# Shaping a minibinder against ribonuclease VapC

The target is bacterial ribonuclease VapC.

Target sequence: MILYLDTSSLVKLYVVEPGSDDVQRLVERAELVSTSVVAYAETRAALARRRRERSLAPAGYRRAKAAFEADWPRLLTLEVAEPLARRAGDLAELHRLRGFDALHLASYLTVKEEFAGETVRFSAADRALERTARRAAASRRPRSGGDPA

Starting binder: MSEREREEGRALLRLLINFLKKALENGDPEDFPFRLSDEQKELIAEFLGENFDEESRRAFETFEEAREEGVPLDERARDFIERLERLYEEYRR

Computed backbone of the complex, before any changes:
């Protein structure tokens, strides 16, 4: 199984919070874990915010940051070039998504297309976004025949 | 390499084969939307060496170096990509 994590799920690997055990089990079953390149900055910001809000003690923050940094080269990351950004814009319009949610959805659909014939799972803390990902994945079909023109 | 590293190397190899086949069929490489780290390229190389042979590992390392330097895909690249696909399918059985 190939696993795509949006940032909200990725952060759960480095902090103990609701859903952390579930994401850890998904990662343990995954052959490959993927995310967007933007998840680096998002994760770093999320850890720093938890430190400022005292959700993490100083030693816990240092361990979380170090573990994330050590893992990052082993995550399959998607770049955000203009074609992906345009796809994300279309998804944001169609599904009423925030910009970064749409980027994660577009990135997930790209992973799913590249691993056709394998199970590719999407994980996010927002259940509405997960439902949207399932619907978007189900509506993807190869183009049948060309237009008569 | 660990069992997990082997599974990662396998999945990465499949991803790269699929991309290279599409690039070869189109006659023009599409932008590969994934950024493979040096660690991930090493996982592919180690997977090939451990599950097939050292010749396959070295051939991949040479091929990947040329590809990163911008060497165009040609018929020799096609033969190598097809060999990688056969090795992958043999492993999967």

Every structure here is predicted, and every verdict on binding is computed from those models rather than measured.

## The first two helices and the loop between them

What happens when the binder takes R4I and L43A? It ranks far lower. Arg4, early in helix 1, hydrogen-bonds to the backbone of the target's Val27, which isoleucine's side chain cannot do; Ile4 rests against the target's Arg74 instead. In helix 2, Ala43 loses leucine's contact with that arginine. Either loss could matter, and the start remains the working design.

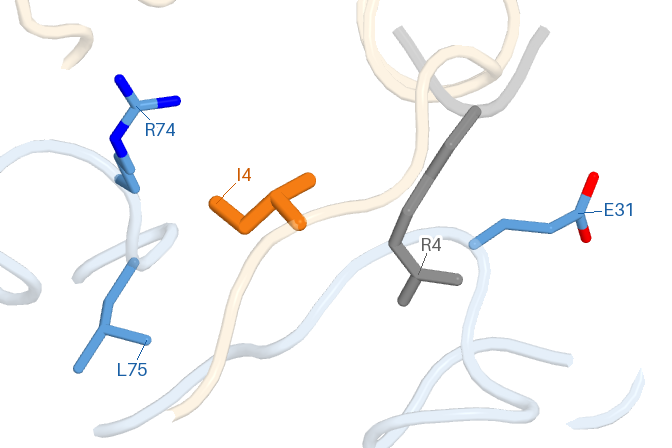
R4I near the target's Glu31, Arg74 and Leu75, with the old binder overlaid on the new pose: old side chain gray, new orange, target residues blue. Dashes in these pictures mark polar contacts in a single prediction; some don't hold up in repeat predictions, and the text doesn't count them.

How about E7Q with E39D? Predicted affinity holds about level. Gln7 stays against the target's Glu31 without the like-charge pairing, while the shorter Asp39 only grazes the target's Pro73 and Arg74. The pair is tolerated but not kept.

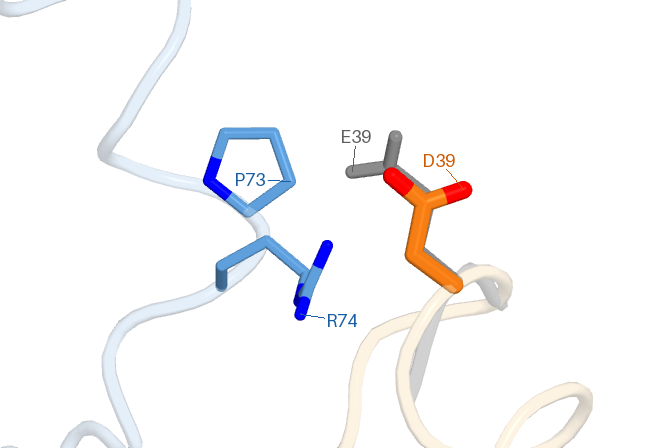
E39D beside the target's Pro73 and Arg74.

Do E7Y, L15F and E39Q change things? The design ranks lower. Tyr7 hardly reaches the target's Glu31, and Gln39 adds contact with its Arg74. Phe15 keeps leucine's partners, the target's Leu76, Glu114 and Phe115, but the binder's Pro33 and Phe34 lose packing nearby, perhaps crowded by the ring.

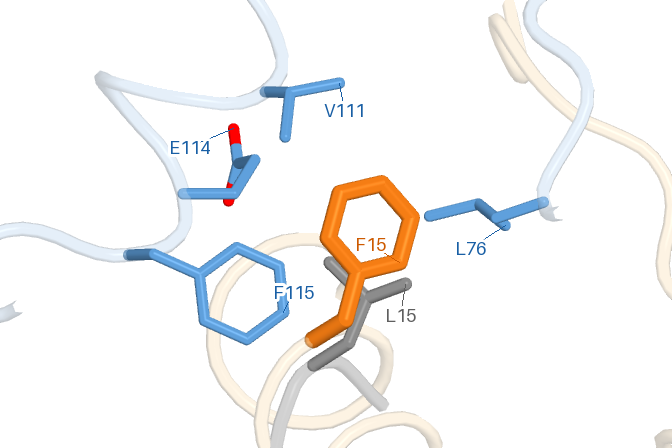
L15F among the target's Leu76, Val111, Glu114 and Phe115.

What do L12F, R35E and E39F bring? Predicted affinity falls steeply. Phe12 adds the target's Leu76 to its Leu32 contact, and Phe39 shifts from the target's Pro73 to Arg74. The likeliest cost is in the binder's loop, where Glu35 turns a salt bridge with the target's Glu79 into a meeting of negative charges.

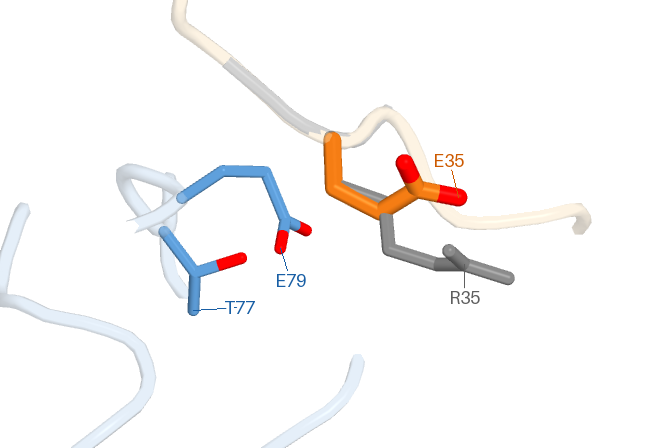
R35E next to the target's Thr77 and Glu79.

How does the binder fare with E7Q, E8L and L15M? It is predicted to bind much worse. Gln7 drifts off the target's Glu31, and Leu8 trades a salt bridge to the target's Arg74 for contact with Leu32. Of leucine's partners, Met15 holds only Phe115. Since E7Q was tolerated earlier, suspicion falls on the other mutations.

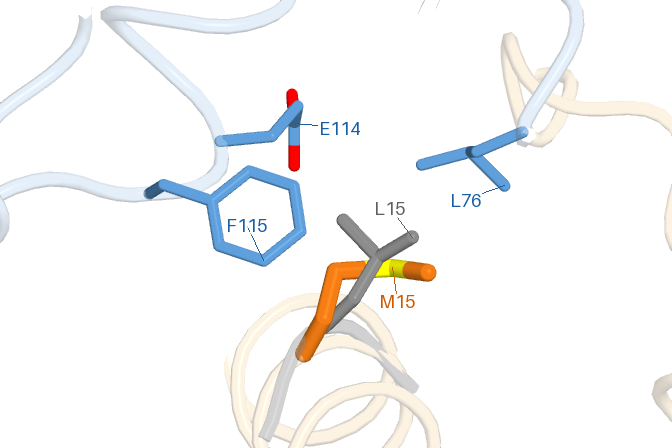
L15M with the target's Leu76, Glu114 and Phe115.

## Along helix 1

What comes of R4K and K22R? Predicted affinity rises, and this becomes the working design. Lys4 hydrogen-bonds to the target's backbone at Ala30 as well as Val27, and Arg22 preserves the salt bridge to the target's Glu114. The binder's Ala11 also gains contact with the target's Phe115. Both swaps keep a positive charge, and their effects cannot be separated.

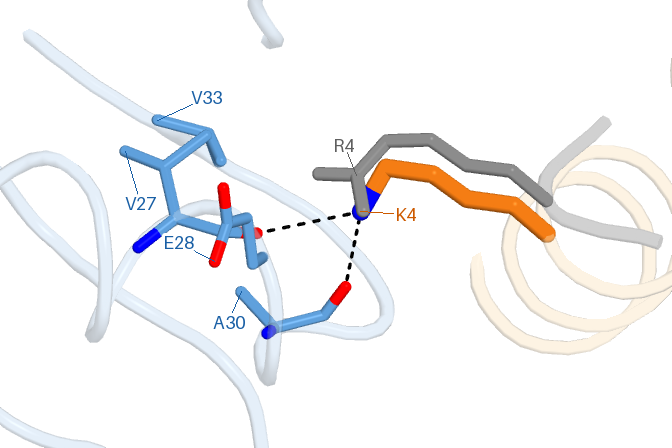
R4K near the target's Val27, Glu28, Ala30 and Val33.

Where do E7H, E8Q and R22Y leave it? It ranks far lower. His7 stays on the target's Glu31, but Gln8 and Tyr22 give up the salt bridges to the target's Arg74 and Glu114, with Gln8 settling on Leu32. The binder's Arg10 also loses its bridge to Glu31. Shedding these charge pairs together plausibly loosens the helix.

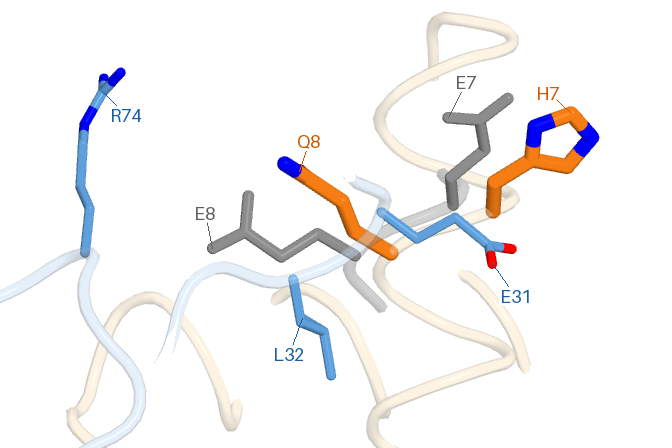
E8Q and E7H with the target's Glu31, Leu32 and Arg74.

And E7R with P29V? The binder is predicted to bind worse. Arg7 lies against the target's Glu31 without forming a salt bridge, and Lys4 loses its hydrogen bonds to the target's backbone. Loop position 29 has no lasting contact before or after, so any effect there is probably indirect.

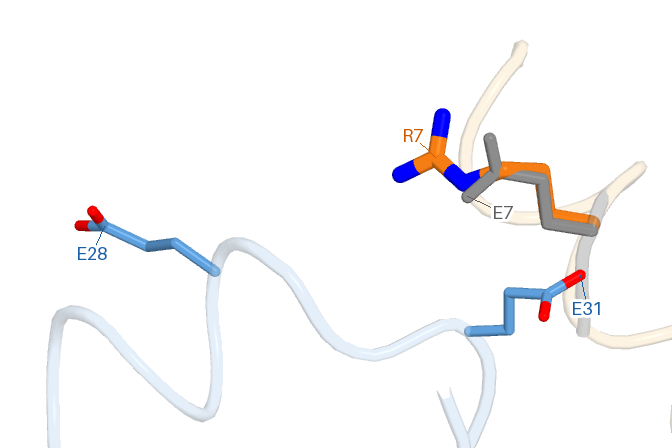
E7R near the target's Glu28 and Glu31.

What is the effect of E7K, A11L and Q40I? Predicted affinity falls. Lys7 remains on the target's Glu31, and Leu11 reaches beyond the target's Leu32 and Phe115 to Ile2, Glu31 and Glu118. But Ile40 cannot make glutamine's hydrogen bond to the target's Leu75 backbone, and the binder's Lys4, Glu8 and Arg10 lose polar contacts. Those losses may outweigh the packing.

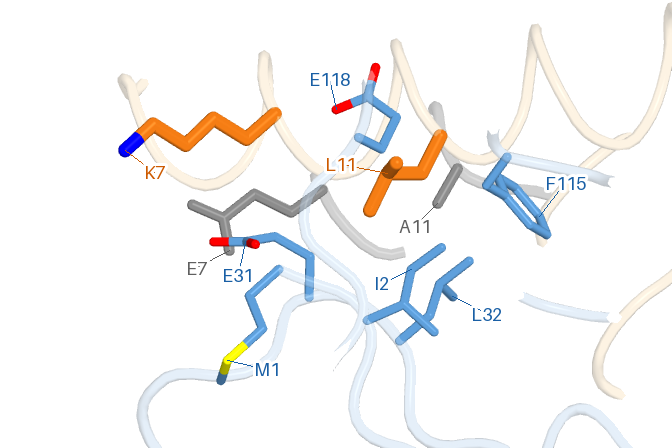
A11L and E7K among the target's Ile2, Glu31, Leu32, Phe115 and Glu118.

## The loop and the middle of helix 1

How do E5L and P33A play out? The design ranks lower. Position 5 skims the target's Arg74 either way, while Ala33 keeps the backbone hydrogen bond to the target's Glu79 and adds contact with Leu78. The contacts explain little, though proline's stiffness may help shape the loop.

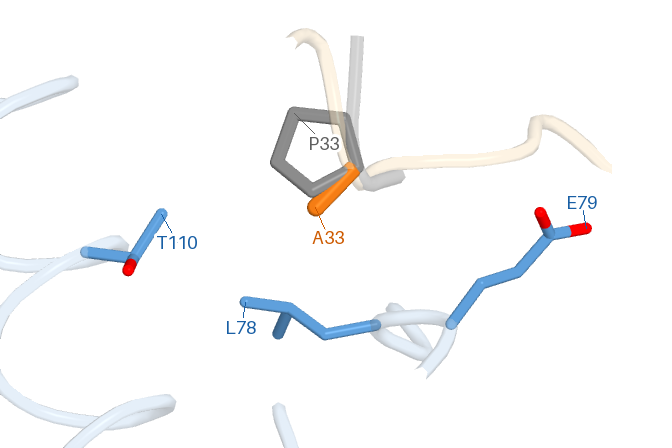
P33A beside the target's Leu78, Glu79 and Thr110.

What about R10K and L15V? Together they are predicted to be damaging. Arg10 bridges to the target's Glu31 and Glu118, whereas the shorter lysine holds neither. Val15 keeps the target's Leu76 and Phe115 but misses Glu114. Both positions may need their original reach.

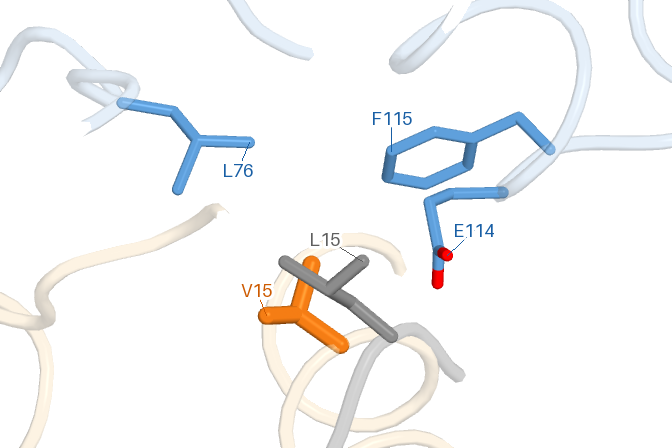
L15V with the target's Leu76, Glu114 and Phe115.

What follows from R14L and S37V? Predicted affinity drops. Leu14 still sits on the target's Phe115 and Glu118, but lacks arginine's salt bridge to Glu118 and hydrogen bond to the Ala116 backbone. Val37 likewise loses serine's bond to the target's Pro73 backbone. Greasy side chains seem poor substitutes for these donors.

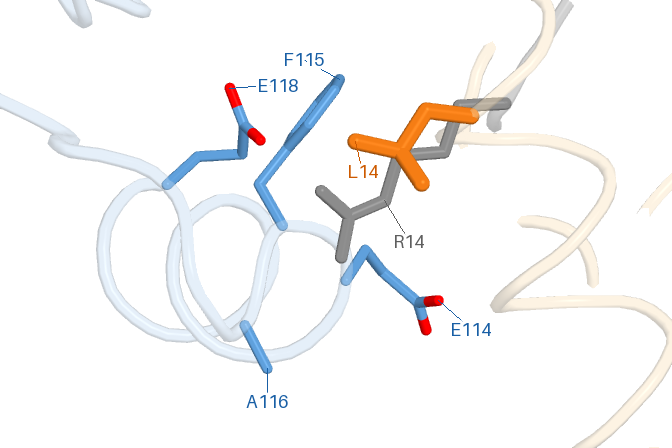
R14L near the target's Glu114, Phe115, Ala116 and Glu118.

## Around the target's Leu32 and Arg74

How does the pairing of E8W and Q40M do? It ranks far lower. Trp8 leans on the target's Leu32 and Arg74, and Met40 on its Arg74, Leu75 and Leu76. They replace a salt bridge and a hydrogen bond, and the binder's Leu43 leaves Arg74. The added bulk may fit poorly here.

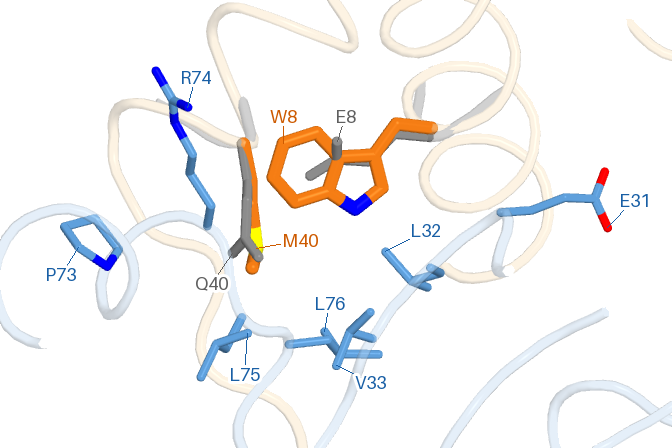
Q40M and E8W around the target's Leu32, Arg74, Leu75 and Leu76.

What do E7R and E8K do? The binder is predicted to bind worse. Lys8 swaps the salt bridge to the target's Arg74 for a hydrogen bond to its backbone and packing on Leu32. Arg7 stays on the target's Glu31, and, as in the earlier E7R step, Lys4 loses its hydrogen bonds, perhaps repelled by the neighboring charge.

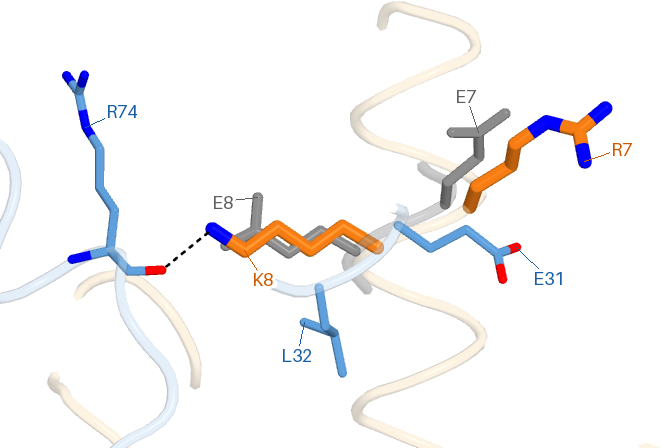
E8K and E7R with the target's Glu31, Leu32 and Arg74.

What happens with E8K, A11L and Q40N? The design ranks higher, and all three mutations join the working design. Lys8 lies across the target's Glu31 and Leu32 and bonds to the Arg74 backbone. Leu11 extends alanine's packing to the target's Ile2 and Glu118. Asn40 gives up the bond to the target's Leu75 and only brushes the surface.

E8K and A11L each appeared earlier alongside a positive residue at position 7. Keeping Glu7 may let them pay off, though no step isolates that.

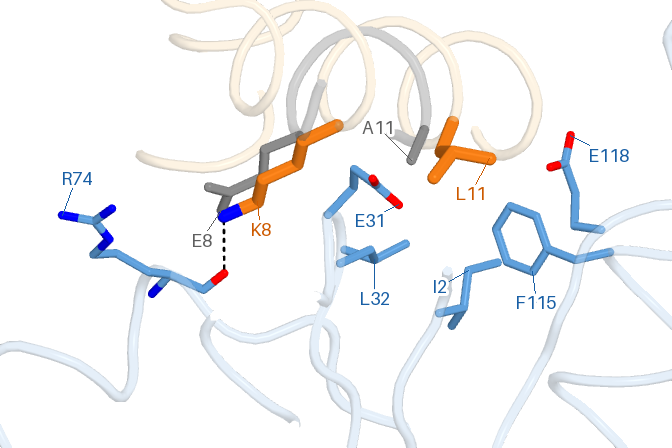
A11L and E8K among the target's Ile2, Glu31, Leu32, Arg74, Phe115 and Glu118.

## The rim of the interface

Do L43Y and A59I, in helices 2 and 3, make a difference? Predicted affinity falls. Neither position now holds the target, before or after mutation. Lys4 loses its bond to the target's Val27, but the contacts offer no direct explanation.

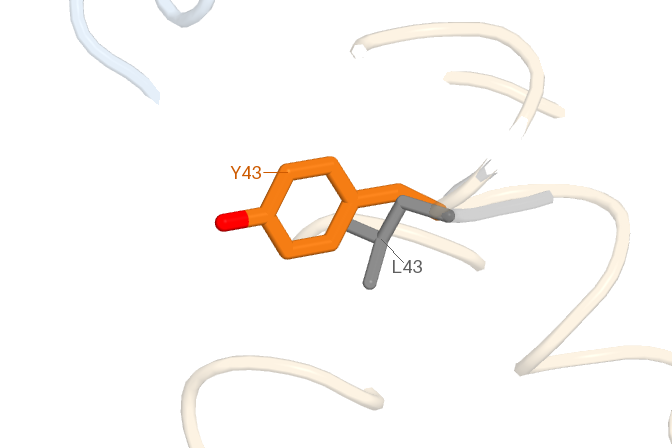
L43Y, with no target residue close enough to be drawn.

How do E7K and K8Y turn out? They are predicted to be very damaging. Lys7 gains a salt bridge to the target's Glu31, and Tyr8 keeps the contacts with the target's Leu32 and Arg74 backbone. Yet position 8 and Lys4 both leave Glu31, and Lys4 loses its bond to the target's Ala30. The new bridge may come at its neighbors' expense.

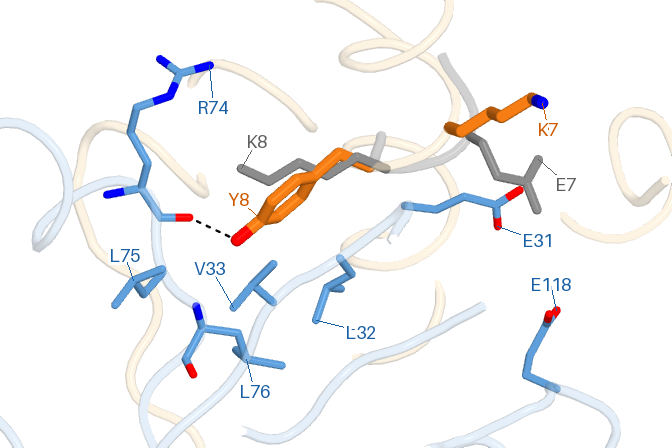
K8Y and E7K near the target's Glu31, Leu32, Arg74 and Glu118.

What of E7R, P33S and R35K? The design ranks lower. Arg7 stays on the target's Glu31 while Lys4 and Lys8 come off it. The loop keeps its backbone hydrogen bonds, but Ser33 loses the target's Thr110 and Lys35 loses the salt bridge to its Glu79. Any of these could contribute.

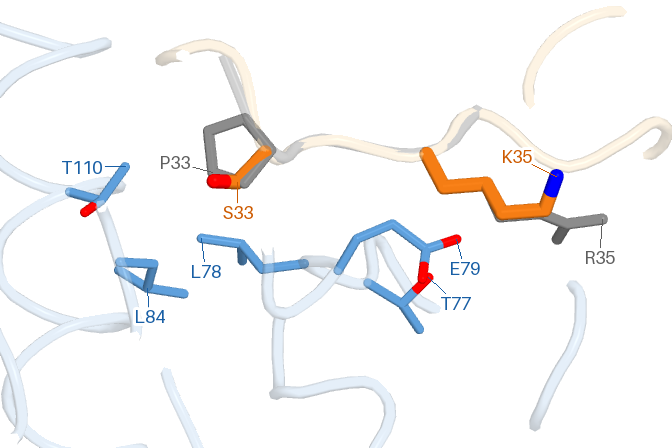
P33S and R35K beside the target's Thr77, Leu78, Glu79 and Thr110.

## What this target wants

The best design carries R4K, E8K, A11L, K22R and Q40N. It ranks far higher than the start, and its interface is predicted with confidence.

Final binder: MSEKEREKGRLLLRLLINFLKRALENGDPEDFPFRLSDENKELIAEFLGENFDEESRRAFETFEEAREEGVPLDERARDFIERLERLYEEYRR

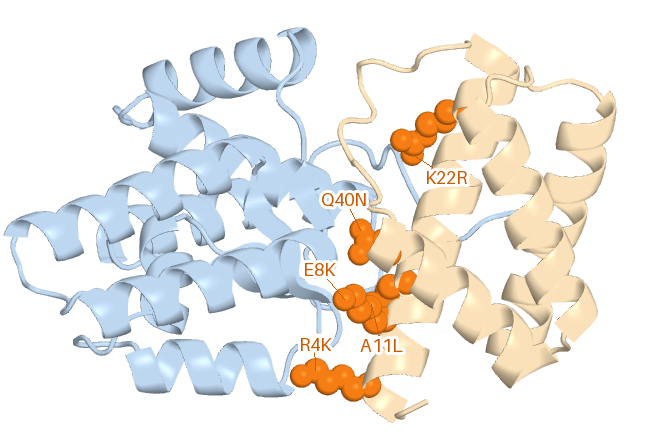
The final complex, with the target pale blue, the binder pale orange and side chains that differ from the start as orange spheres.

The predictions favor a hydrophobic center, with the binder's Leu11, Leu12, Leu15 and Phe34 covering the target's Ile2, Leu32, Leu76, Leu78 and Phe115. At position 15, every design with a larger, smaller or more flexible residue ranks lower.

Around that center, they favor long, positive side chains. The binder's Lys4 and Lys8 bond to the target's backbone, Arg10 and Arg14 pair with its Glu118, Arg22 with its Glu114, and Arg35 with its Glu79. In the loop, they favor keeping Pro33 and the small donor Ser37. The binder's Glu85, Tyr88 and Arg92 also meet the target's tail in the final model, though no step tests them.

The models argue against a positive charge at position 7, aromatic bulk at 8, hydrophobic residues at 40 and an acid at 35. Every step changes several residues, so these preferences remain inferences from combinations.